Researcher: The target is a DUF2577 domain-containing protein from Bacillales.

Target sequence: MAFKPEFPTEGSPISKLFGLMGYVGYNPGGNIVRATVVKEPPNLAVRVDGETIDTSIDGLVCNPELLPHSEIVTINDERVAIEYDNKLNVGTKVYAFEPEHRQLLYILTLAE

Starting binder: SNLSPFGKFLAFQVQFLESIAAQGVDDEVRDLIEQFKAEAAKPVPDRKKLSKLFHKIMKLVFDRQNQ

Modeller: Every structure and binding outcome here comes from computation rather than experimental measurement.

Researcher: The first step is K8E/M58F. Binder K8 rests against target L17 and F18, and binder M58 against target I32, Y95 and T109. What happens?

Modeller: The pair is predicted to destabilize the complex greatly, so the start remains the parent sequence. E8 touches target I14 instead, and F58 trades target T109 for L108. A rigid ring may fit poorly at 58, though either mutation could be responsible.

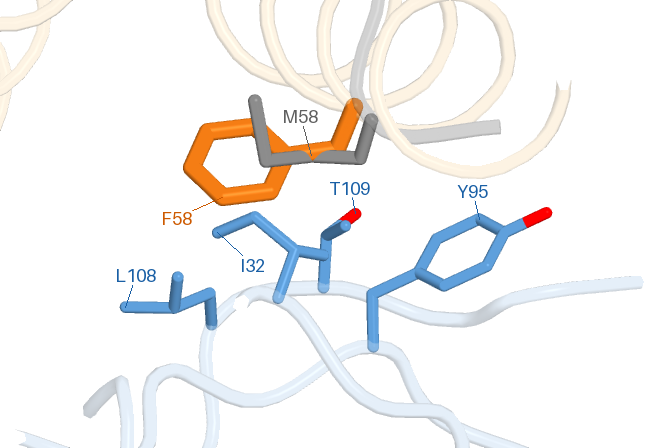
M58F beside target I32, Y95, L108 and T109, with the old side chain gray, the new one orange and target residues blue. Throughout, dashed lines are the polar contacts of just the one model drawn; a bond that most other predictions lack is treated as absent in the text.

Researcher: What about F12V/F16L? F12 contacts target L20, M21, V24 and L108; F16 contacts target V24, I32, F97 and L108.

Modeller: This is predicted to stabilize the complex and becomes the parent sequence. V12 meets target L17, L20 and M21, while L16 keeps target F97 and L108. Smaller side chains may let helix 1 settle better, since binder A11, Q15 and I20 now reach target M21, V24 and I32, respectively.

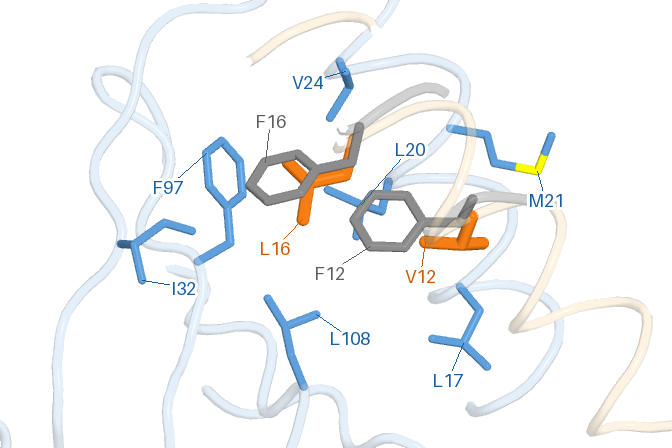
F12V/F16L among target L17, L20, M21, V24, I32, F97 and L108.

Researcher: And A11L/M58F? A11 touches target M21, and M58 now lies against target I32 and Y95.

Modeller: Strong destabilization is predicted. The binder shifts, with L11 meeting target I14, L17 and F18, and F58 exchanging target Y95 for L108. Both variants containing F58 fare badly, which casts suspicion on the ring without isolating it.

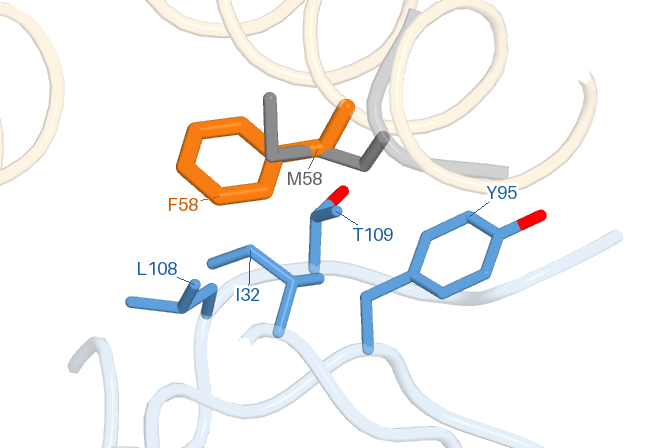
M58F near target I32, Y95, L108 and T109.

Researcher: Next is K8M/R47D. K8 touches target I14 and F18, while R47 forms salt bridges with target E65 and E71.

Modeller: Predicted stability is about the same, so the parent sequence stays. M8 keeps both neighbours, while D47 has no lasting contact. The salt bridges seem dispensable, although new packing of binder F6 against target P64, E65 and H69 may compensate.

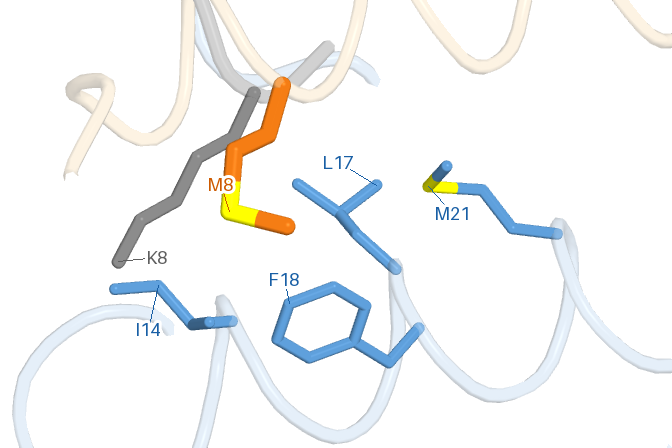
K8M with target I14, L17, F18 and M21.

Researcher: How does F9L/F54W fare? F9 sits against target L17, N63 and L108, and F54 against target L108 and T109.

Modeller: It is predicted to destabilize the complex severely. W54 retains its partners, but L9 touches only target E65. Leucine probably fails to fill the space the ring occupied, though tryptophan's bulk could also cost something.

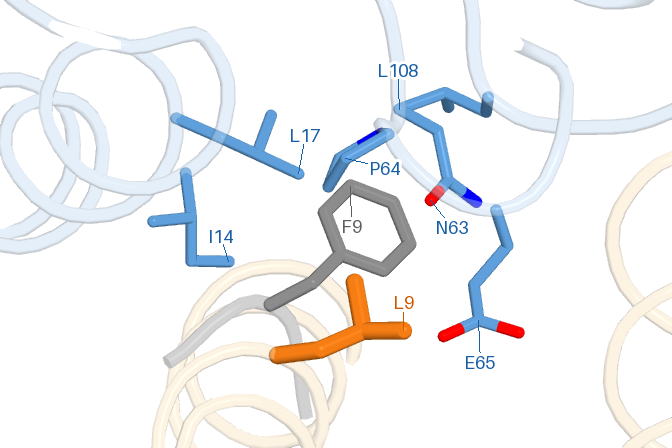
F9L amid target L17, N63, P64, E65 and L108.

Researcher: Consider L16F/R47E. L16 lies on target F97 and L108, and R47 pairs with target E65 and E71.

Modeller: The prediction is a large destabilization. E47 makes no steady contact, F16 adds target M21, and the binder moves, separating its F9 from target L108. An acid at 47 was tolerated earlier, so the larger residue at 16 is the likelier cause.

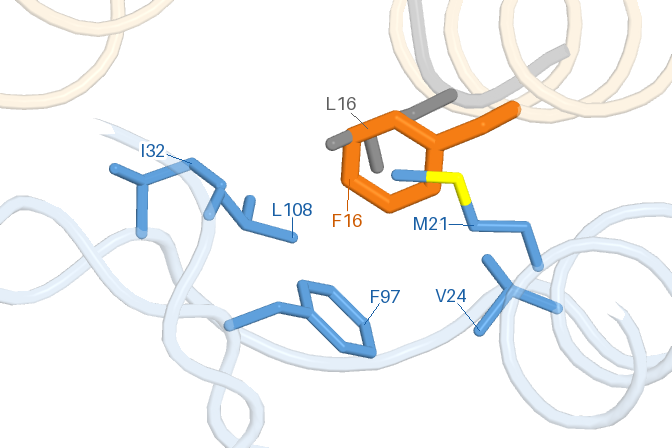
L16F beside target M21, V24, I32, F97 and L108.

Researcher: What of F6N/L16Y? F6 only grazes target E65, and L16 again starts on target F97 and L108.

Modeller: These mutations are predicted to destabilize the complex markedly. N6 contacts target E65, while Y16 meets target V24, I32 and F97 but leaves L108. Binder Q15 and I20 lose their contacts with target V24 and I32, suggesting that tyrosine crowds out its neighbours.

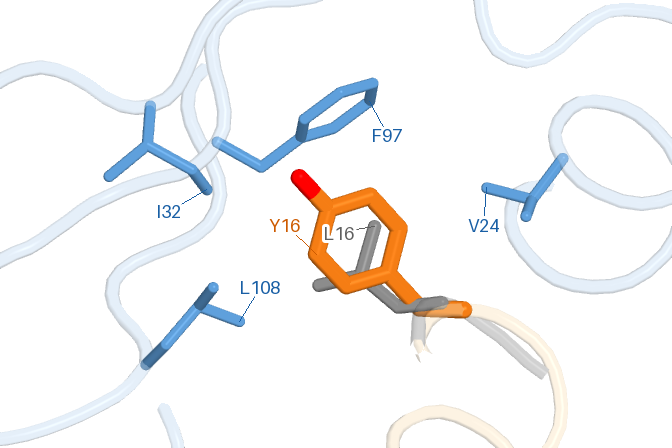
L16Y with target V24, I32, F97 and L108.

Researcher: The next step is K8R/F9Y, where K8 touches target I14 and F18, and F9 touches target L17, N63 and L108.

Modeller: Little change in stability is predicted. R8 keeps only target I14. Y9 preserves the ring's contacts and adds a hydrogen bond to the backbone of target L108, which may merely repay the cost of taking its hydroxyl out of water.

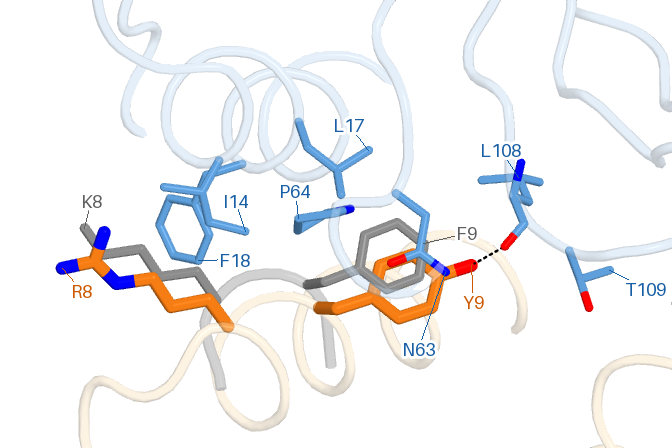
K8R/F9Y near target I14, L17, F18, N63 and L108.

Researcher: And F9M/R47K, starting from that same F9 packing and the R47 bridges to target E65 and E71?

Modeller: The modelled complex is about as stable as before, and the parent sequence stands. M9 contacts target L17, N63 and P64; K47 bridges only to target E71. Long, flexible methionine may fill this site in a way branched leucine cannot.

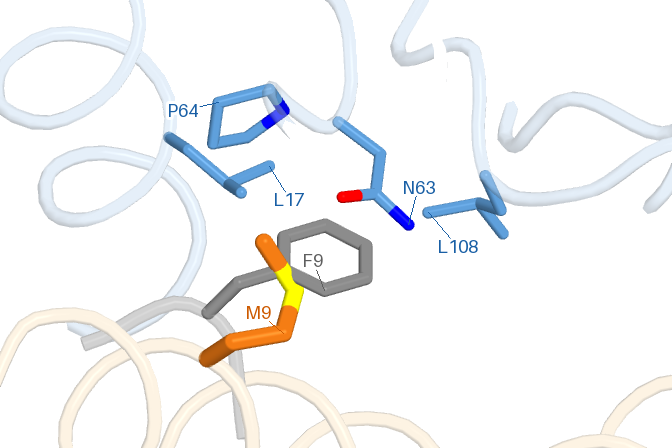
F9M among target L17, N63, P64 and L108.

Researcher: What does G7E/H55K do? G7 has no regular partner, and H55, on helix 3, rests on target Y95 and A111.

Modeller: Together they are predicted to stabilize the complex, and both are carried forward. K55 lies along target T109 and L110 and forms a salt bridge with target E112. That charge pairing may explain the gain, but E7, despite making no steady contact, could favor the helix more than glycine does.

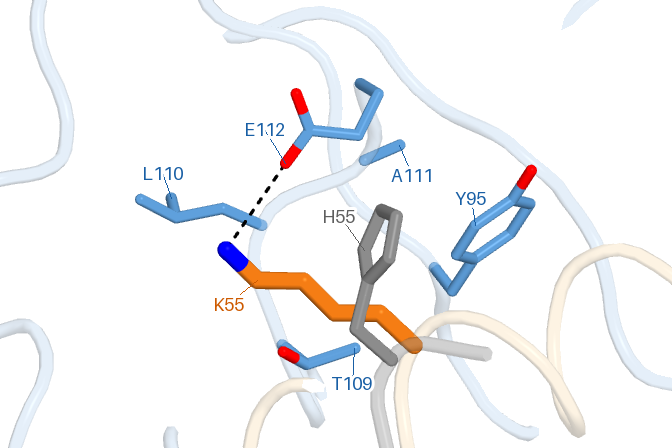
H55K beside target Y95, T109, L110, A111 and E112.

Researcher: Now V12F/M58I. V12 touches target L17, L20 and M21, and M58 touches target I32 and Y95.

Modeller: Stabilization is predicted, making this the parent sequence. The binder repositions, so the restored F12 meets target Y106 and L108, a different setting from its original one. I58 contacts target I32, Y95, L108 and T109. Both may improve hydrophobic packing on the target's strands, and their contributions cannot be separated.

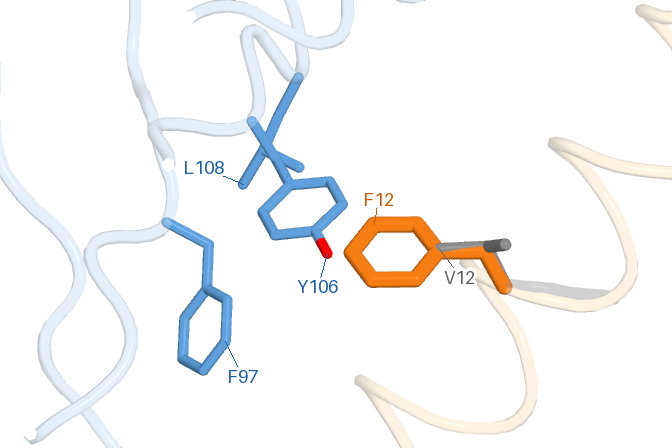
V12F with target F97, Y106 and L108, the old binder laid onto the new pose.

Researcher: How about F9L/F54K? F9 now contacts target C62, N63, P64 and L108, while F54 covers target L108 and T109.

Modeller: This step is predicted to destabilize the complex sharply. In a shifted pose, L9 touches only target E65, and K54 forms a salt bridge with that same residue. The charge pair apparently cannot replace the packing of two rings.

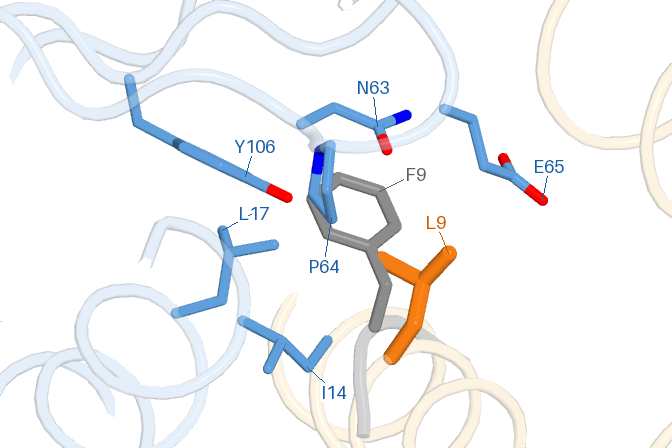
F9L near target N63, P64, E65 and Y106, the old binder laid onto the new pose.

Researcher: Take K59E/F62Y. K59 leans on target Y95, and F62 on target I32, V33, R34 and Y95.

Modeller: The predicted effect is roughly neutral. Both residues keep their partners despite some binder movement, suggesting that neither the charge at 59 nor an added hydroxyl at 62 matters much.

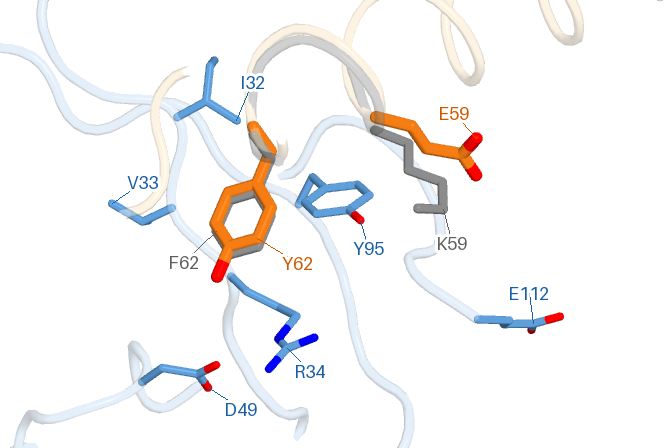
K59E/F62Y beside target I32, V33, R34 and Y95.

Researcher: What follows from F6L/Q13M? F6 sits against target P64, E65 and H69, while Q13 just brushes target N63.

Modeller: Computed stability hardly moves. The binder shifts, L6 retains target P64 and E65, and M13 has no persistent contact. A ring at 6 seems optional, perhaps helped by a new hydrogen bond from binder S51 to target E65.

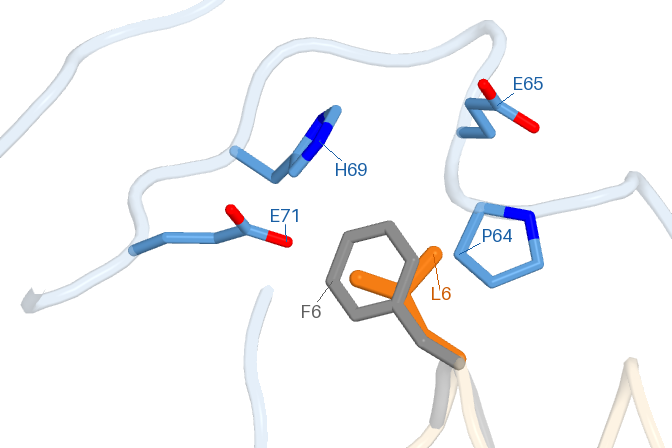
F6L with target P64, E65, H69 and E71, the old binder laid onto the new pose.

Researcher: And F12G/I58L? F12 contacts target Y106 and L108; I58 contacts target I32, Y95, L108 and T109.

Modeller: The complex is predicted to be greatly destabilized. The pose changes, G12 only skims target L20 and M21, and L58 loses target T109. Glycine removes a hydrophobic side chain and can loosen a helix, so it is the likelier cause.

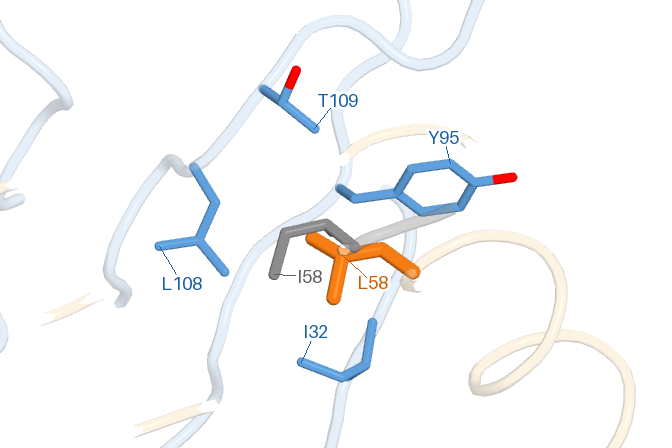
I58L among target I32, Y95, L108 and T109.

Researcher: What about Q13S/F62V? Q13 grazes target N63, and F62 spans target I32, V33, R34 and Y95.

Modeller: Predicted stability is essentially unchanged, so the parent sequence is kept. S13 has no steady partner, V62 holds target I32 and Y95, and a shift takes binder F6 away from target P64, E65 and H69. A smaller hydrophobic residue may suffice at 62.

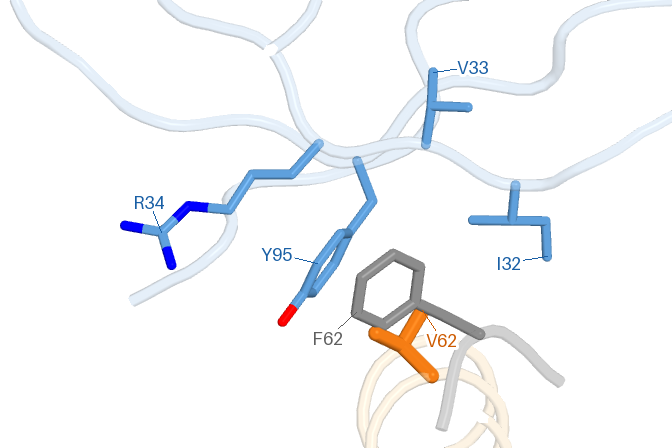
F62V beside target I32, V33, R34 and Y95.

Researcher: Which design is best overall?

Modeller: The one carrying G7E/F16L/H55K/M58I relative to the start. Its complex is predicted to be far more stable, with a confidently modelled interface.

Final binder: SNLSPFEKFLAFQVQLLESIAAQGVDDEVRDLIEQFKAEAAKPVPDRKKLSKLFKKIIKLVFDRQNQ

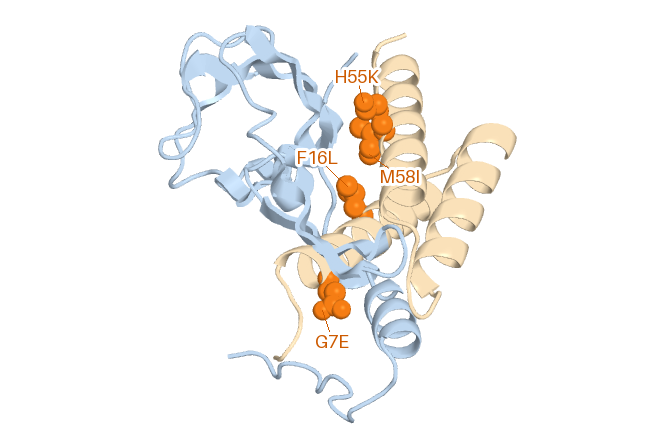
The final complex, with the target pale blue, the binder pale orange and side chains that differ from the start as orange spheres.

Researcher: So what does this target want from a binder?

Modeller: The predictions favor hydrophobic packing from helices 1 and 3 around target I32, Y95, F97 and L108. On the binder, that means phenylalanine, tyrosine or methionine at 9, leucine at 16, phenylalanine at 54, and phenylalanine at 12 together with isoleucine at 58. Lysine at 55 is favored alongside glutamate at 7. Positions 6, 8, 13, 47, 59 and 62 accept some variation.

The predictions argue against leucine at 9, glycine at 12, aromatic rings at 16 or 58, and lysine or tryptophan at 54. Because every mutation comes paired with another, these individual preferences remain inferences.